Q: What is the target?

A: It is the YcgL domain-containing protein ENI98_03770 from a Gammaproteobacteria bacterium, or possibly one domain of it.

Q: The target sequence is: MMKIFNCSVYKSTRKMDTYLFVPLNTELENLPSALLETLGKLEHVMDLTLSEEKKLARNNSRKVIQSLKTEGYYLQLPALSQPIVP

The starting binder, a nanobody, is: QVQLVESGGGSVQAGGSLRLSCAASGSLDSMNILGWFRQAPGKEREGVAALIRSLNATYYANSVKGRFTVSLDNAKNTVYLQMNSLKPEDTALYYCAADRSTNLALIVRAELAYWGQGTQVTVSA

Backbone model:
């Protein structure tokens, strides 16, 4: 059985390569104010339909969907989320 | 390396259906983004529909939601675009494209690494 979750993806204008996922039709002003201040102005990128279908073993959609359900958002940081280097 | 070849384009009256196929000559196993793009004369290329395998997610442009369905047949190494309830506004050259990256902006920017040569879809009133 396929469970789906519709979400919107926003790009942070203040933090490089940082994307915010929220449930479809989320009022962004209801997100934690510290999060909004950190991300700055948000620009809508796309809407996505996520699926918990298990036949795609290499995907992390469950992690994203769980965060959307429990926290009301999922923050995707840049691939270079390692400690700052020289 | 992957080579992509589109087929299934043609002429159809408004309200009709077409199914586009994108056959890959190499394995699609390493590809994360598999999608369809289109370009009408005098317009910029735009994303139509894409599979994002790392997220088990599907993208559709607002203008095609509910009418188009993107899918992948791994056994045939082929990406499909089922287009229903076609409108004259859907007239365009349709491209299949693929990329290994998890960078979703590539879909919006139409900047994927591998592209087919396109198949024409013409929808008459």
């Amino acid at each position: 059985m396929m469970k789906i979750f519709n979400c919107s993806v926003y790009k942070s204008t203040r933090k490089m390569d940082t994307y915010l996922f929220v449930p479809l039709n989320t009022e962004l002003e209801n997100l934690p104010s510290a999060l909004l201040e950190t991300l700055g102005k948000l620009e809508h990128v796309m809407d996505l339909t996520l699926s918990e279908e298990k036949k795609l073993a290499r995907n992390n959609s469950r992690k994203v969907i769980q965060s959307l359900k429990t926290e009301g958002y999922y923050l995707q940081l840049p691939a270079l989320s390692q400690p700052i280097v020289p | 390396q992957v080579q992509l070849v589109e087929s299934g384009g043609g002429s159809v009256q408004a309200g009709g259906s077409l199914r586009l196929s994108c056959a890959a000559s190499g394995s699609l196993d390493s590809m994360n983004i598999l999608g369809w793009f289109r370009q009408a004369p005098g317009k910029e290329r735009e994303g139509v529909a894409a599979l994002i395998r790392s997220l088990n997610a599907t993208y559709y442009a607002n203008s095609v939601k509910g009418r188009f369905t993107v899918s992948l047949d791994n056994a045939k190494n082929t990406v499909y675009l089922q287009m229903n309830s076609l409108k004259p506004e859907d007239t365009a050259l349709y491209y299949c494209a693929a990329d290994r990256s998890t960078n979703l902006a590539l879909i919006v920017r139409a900047e994927l690494a591998y592209w087919g040569q396109g198949t024409q879809v013409t929808v008459s009133a």

Where does it sit?

A: Numbering each chain sequentially, its CDR2 loop follows the target strand around L48 to S51 and the loop toward N60, while CDR3 covers target V45 and M46. These structures and all the binding effects come from computer models, not measurements.

Q: The first trial makes three binder substitutions: S30->D in CDR1, N56->S in CDR2 and L104->P in CDR3. S30 has no lasting contact, N56 touches target S51, L56 and N59, and L104 meets target M46. What happens?

A: Predicted affinity rises, and this becomes the template, the best design so far and the base for further substitutions. S56 keeps the backbone pairing with target S51 and hydrogen-bonds to N59. P104 adds target Y19, while D30 stays free. Binder R53 gains a backbone hydrogen bond to target N59, and binder T102 one to target Q76. Both loops may sit better, though no substitution can be singled out.

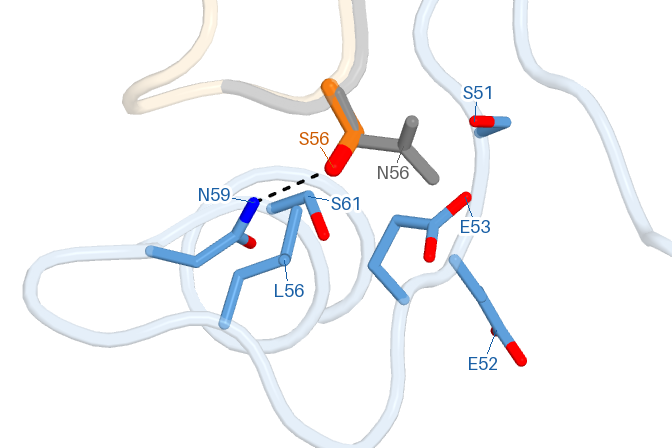
N56->S near target S51 and N59, with the old side chain gray, the new one orange and target residues blue. These views use one predicted model apiece and draw its polar contacts as dashes; a bond that most other predictions lack is treated as absent in the text.

Q: What about S54->Y in CDR2, where serine pairs its backbone with target N60?

A: It ranks worse. Tyrosine reaches target N59 and Q76, but the N60 pairing goes, as do the bonds from binder R53 and S56 to target N59. In this template, the ring seems to displace the loop.

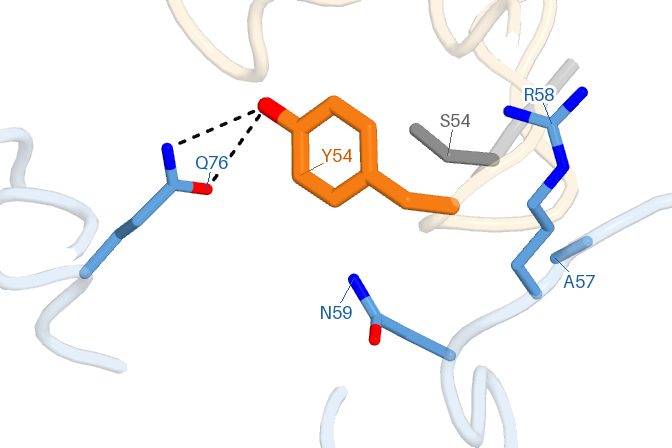
S54->Y near target R58, N59 and Q76.

Q: Next come L55->Q, A57->Y, A105->V and V108->I. L55 rests against target F21, A57 against L48 and L50, A105 against Y19, and V108 against V45 and M46.

A: The design ranks far worse, with no reliable placement on the target. A polar group at 55 or crowding at 57 could be responsible, but there are no trustworthy contacts to check.

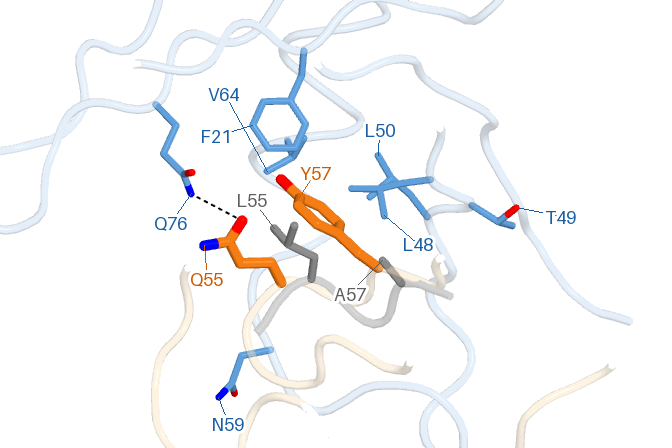
L55->Q and A57->Y near target F21, L48 and L50.

Q: And V108->K alone, replacing that CDR3 valine beside target V45 and M46?

A: Predicted affinity is about unchanged, so the template stays. Lysine touches the same residues, probably using its hydrocarbon stem while its charge remains in water.

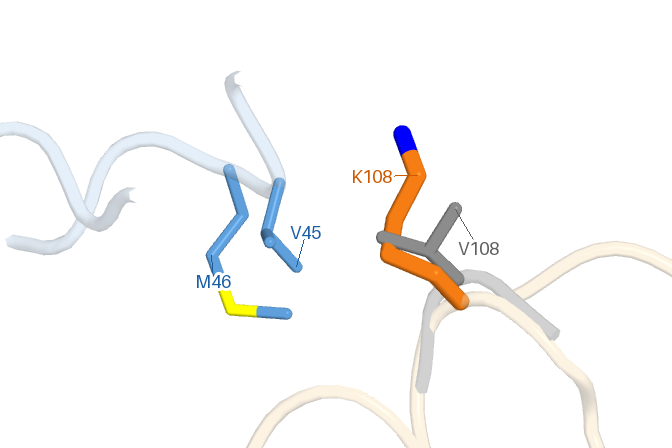
V108->K beside target V45 and M46.

Q: P104 lies against target Y19 and M46. How does P104->W fare?

A: The modelled interaction gets weaker. Tryptophan adds target V9, F21 and V45, but binder R53, T102 and N103 lose hydrogen bonds to target N59, Q76 and Y19, respectively. Its bulk probably shifts its neighbors, so wider coverage need not mean better fit.

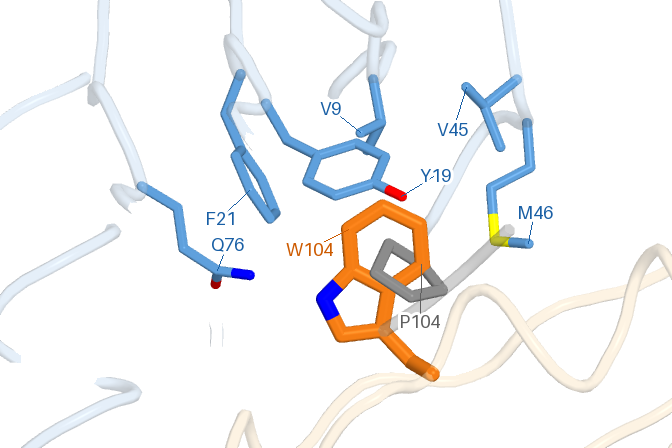
P104->W among target V9, Y19, F21 and M46.

Q: R109, in CDR3, has no persistent target contact. What does R109->L do?

A: Predicted affinity falls sharply. Leucine makes no lasting contact either, and binder R53 loses its bond to target N59. The contacts don't explain so large a drop; arginine may support the binder's own shape.

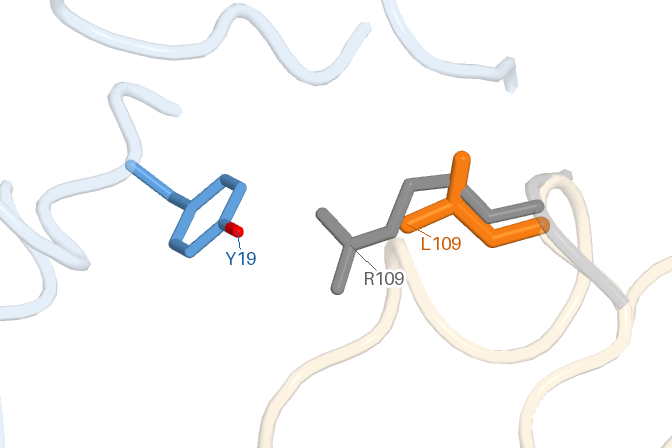
R109->L with target Y19.

Q: N103, also in CDR3, touches and hydrogen-bonds to target Y19. What about N103->R?

A: This is expected to be a stronger binder and becomes the template. Arginine stays against Y19 and forms a salt bridge with target D17, while binder P104 gains target V9. Longer reach and a complementary charge probably both help.

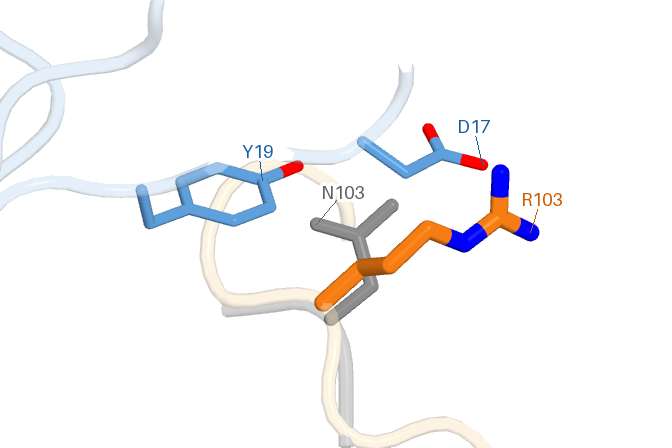
N103->R beside target D17 and Y19.

Q: Now take I52->F, S54->Y, R103->Y and A105->D. I52 touches target L48, S54 pairs with N60, R103 meets D17 and Y19, and A105 meets Y19.

A: The modelled interaction gets stronger, and all four carry forward. F52 spans target M46 and L48. Y54 lies along target L56 and R58 and hydrogen-bonds to R58 and N59. Y103 gives up the salt bridge but still touches target D17 and Y19, while D105 forms one with target K11 and hydrogen-bonds to Y19. S54->Y ranks worse alone in the earlier template, but here it keeps the N60 pairing, so its surroundings seem to matter. Credit belongs to the group.

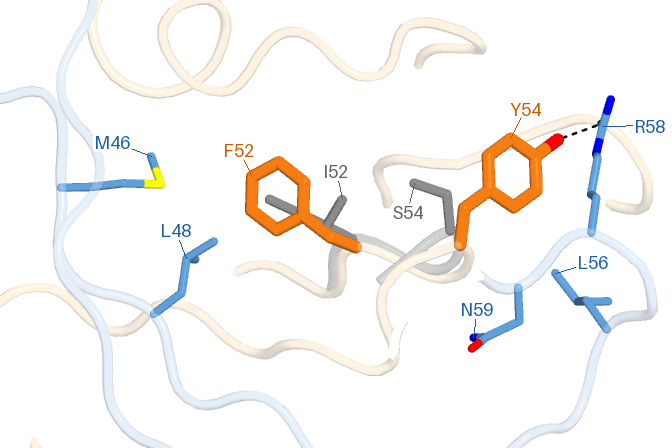
S54->Y and I52->F near target M46, L48, L56 and R58.

Q: What follows from L55->N, at the leucine touching target F21?

A: Predicted affinity falls. Asparagine meets target L50 instead, and binder R53 and Y54 lose their bonds to target N59 and R58, respectively. A polar amide probably suits this greasy spot less well than leucine.

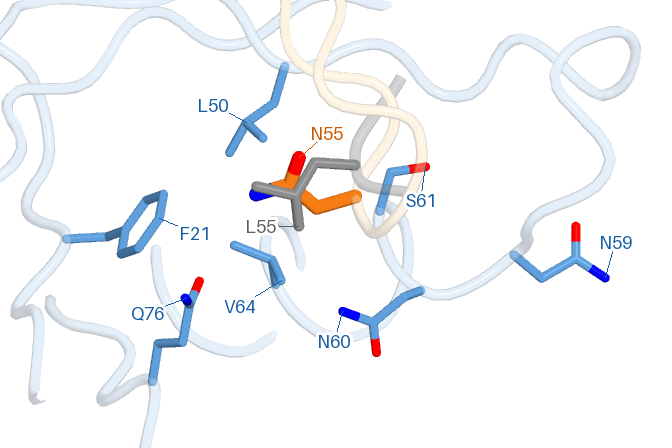
L55->N near target F21 and L50.

Q: Consider Y54->K, S56->D and Y59->G in CDR2. Y54 engages target L56 and R58 through N60, S56 bonds to S51, E53 and N59, and Y59 covers M46.

A: A much weaker binder is expected. K54 keeps only the backbone pairing, and G59 just grazes target M46. D56 still bonds to target S51 and N59, but not E53. Removing both rings likely costs packing, and lysine may be unwelcome near the target's positive R58.

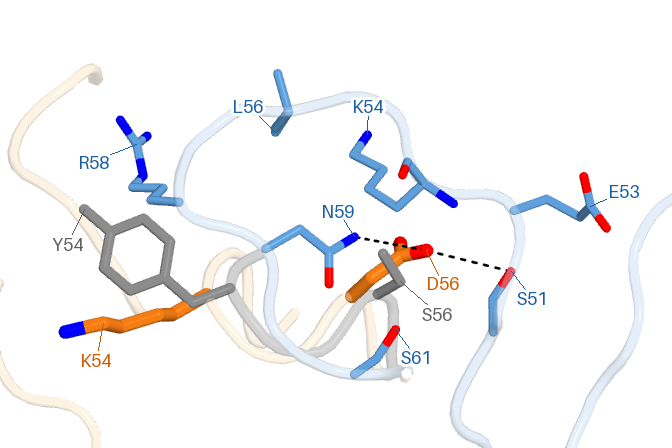
S56->D and Y54->K near target S51, R58 and N59.

Q: And D30->N, Y54->L, P104->V and D105->F? D30 brushes target R58, Y54 bonds to it, P104 touches V9, Y19 and M46, and D105 meets K11, Y19 and V45.

A: The combination ranks far worse. N30 loses touch, and L54 only skims the target loop. V104 exchanges target V9 for F21, and F105 leaves target K11 for D17. New salt bridges, from binder K65 to target D47 and binder R109 to target D17, apparently cannot offset the losses.

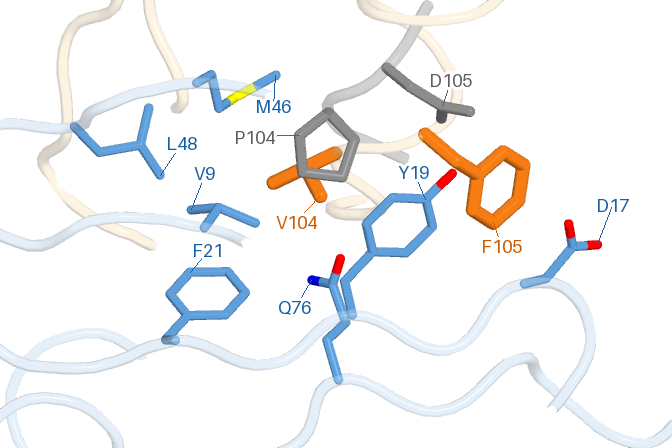
P104->V and D105->F near target D17, Y19 and F21.

Q: What about R53->L, Y54->R, T58->V and D105->T? R53 touches target L56 and N59, Y54 lies along L56 and R58, T58 pairs with T49, and D105 bridges to K11.

A: The modelled interaction gets much weaker. L53 and R54 make only glancing contact, while V58 preserves the backbone pairing. T105 keeps its neighbors but cannot form the salt bridge. A looser CDR2 and the missing charge may both contribute.

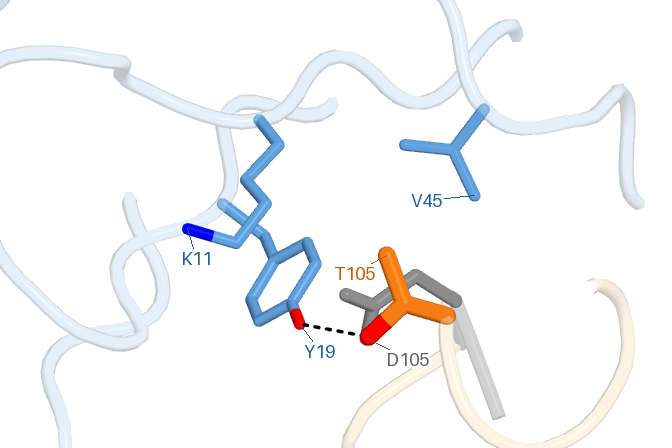
D105->T beside target K11, Y19 and V45.

Q: The next trial has Y54->W, Y59->F, P104->D and V108->P. Y54 bonds to target R58, Y59 and P104 both touch M46, and V108 touches V45.

A: Predicted affinity falls steeply. W54 keeps the target N60 pairing but trades R58 for Q76, and F59 slips off M46. Neither D104 nor P108 holds a contact. Uncovering the hydrophobic patch is a plausible cause.

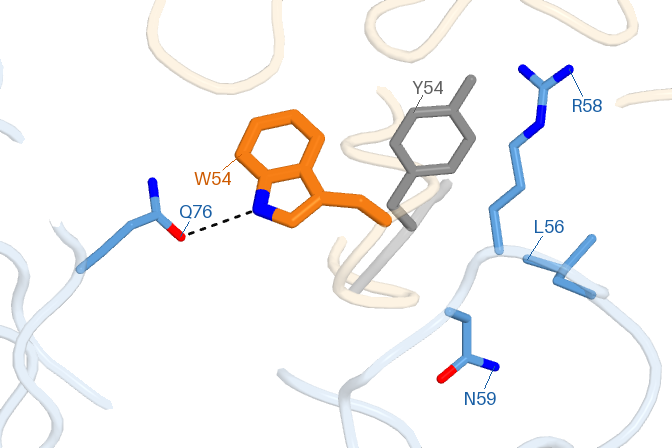
Y54->W near target L56, R58 and Q76.

Q: How about L55->V, P104->N, D105->V and R109->Q? L55 meets target F21, P104 meets V9, Y19 and M46, D105 bridges to K11, and R109 sits near that same positive lysine.

A: It ranks far worse, and its position on the target is uncertain. Packing and charge change together, so the cause remains unresolved.

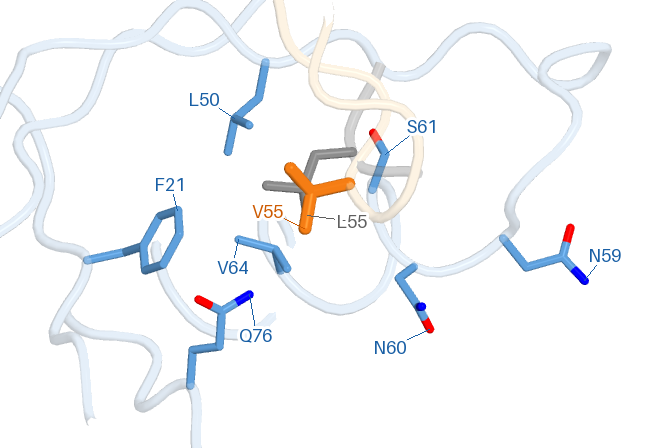
L55->V near target F21 and L50.

Q: Then Y54->L, T58->G and Y103->V? Y54 covers target L56 and R58, T58 pairs with T49, and Y103 spans D17 and Y19.

A: This is expected to be a far weaker binder. L54 and G58 hold on only through their backbones, and V103 reaches just target Y19. Binder T102 also loses a bond to target Q76. The smaller side chains probably leave too much surface uncovered.

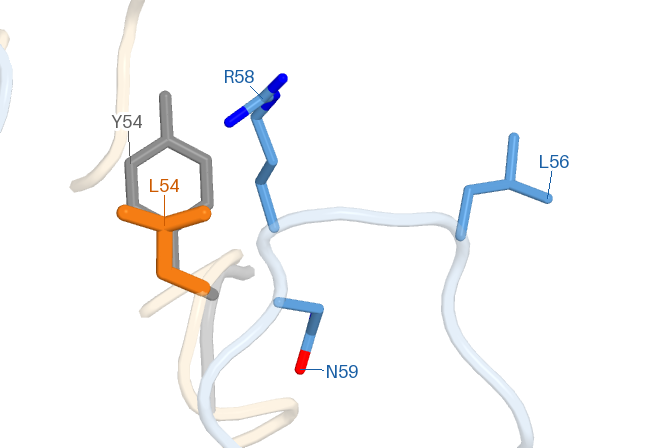
Y54->L near target L56, R58 and N59.

Q: R109 lies near the like charge of target K11. What does R109->E do?

A: The modelled interaction weakens greatly. Glutamate finds no stable partner, and binder R53 and Y54 lose their backbone bonds to target N59. Together with the leucine result, this suggests an indirect structural role for arginine that outweighs any repulsion.

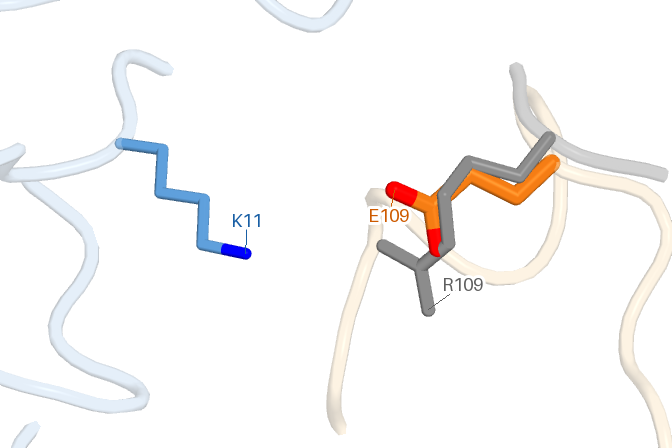
R109->E with target K11.

Q: What about S56->G, T58->R and Y103->W? S56 bonds to target S51, E53 and N59, T58 pairs with T49, and Y103 touches D17 and Y19.

A: Predicted affinity falls a long way. The new binder arginine forms a salt bridge with target E53, and W103 retains the tyrosine's partners. However, G56 keeps only its backbone pairing, and binder Y54 lets go of target R58. Disrupting the CDR2 network probably costs more than the bridge provides.

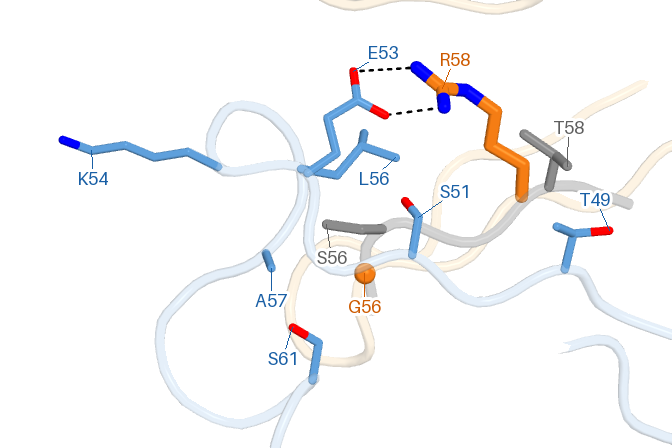
S56->G and T58->R near target T49, S51 and E53.

Q: And F52->I, Y54->F, S56->T and Y103->I? F52 spans target M46 and L48, Y54 bonds to R58, N59 and N60, S56 to S51, E53 and N59, and Y103 touches D17 and Y19.

A: The result ranks far worse. I52 loses target M46, and I103 loses target D17. F54 merely leans on target N60, while T56 shifts toward target L56 through R58. Smaller packing surfaces and the missing tyrosine hydroxyl at 54 may contribute, but the effects cannot be separated.

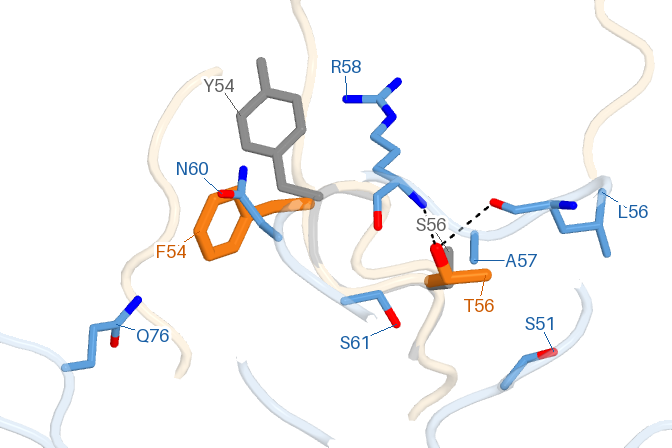
S56->T and Y54->F near target S51, L56, R58 and N60.

Q: Which design is best overall?

A: The template from trial 8, which ranks far better than the start and has a confidently predicted interface. It carries S30->D, I52->F, S54->Y, N56->S, N103->Y, L104->P and A105->D.

Its sequence is: QVQLVESGGGSVQAGGSLRLSCAASGSLDDMNILGWFRQAPGKEREGVAALFRYLSATYYANSVKGRFTVSLDNAKNTVYLQMNSLKPEDTALYYCAADRSTYPDLIVRAELAYWGQGTQVTVSA

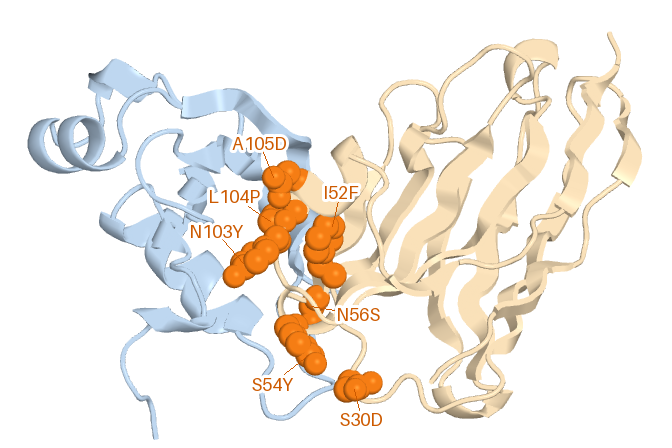
The final complex, with the target pale blue, the binder pale orange and side chains that differ from the start as orange spheres.

Q: What does this target want from a binder?

A: The predictions favor a CDR2 whose backbone pairs with target T49, S51 and N60 through binder positions 58, 56 and 54. Small, polar S56 and the backbone of R53 hold target N59. Tyrosine at 54 suits target L56 and R58, though it appears to depend on its surroundings. Binder F52, L55, A57, Y59 and I107 supply nonpolar surface for target F21, M46, L48 and L50.

In CDR3, they favor a long or aromatic side chain at 103 across target D17 and Y19, compact proline at 104, and aspartate at 105 facing target K11, with T102 bonding to target Q76. Position 108 accepts lysine as well as valine in the template tested.

The clearest things to avoid, from single substitutions, are asparagine at 55, tryptophan at 104 and replacing R109. Preferences drawn from combined substitutions are less certain. Overall, the predictions disfavor new contacts that come at the expense of the hydrogen bonds around target R58 to N60.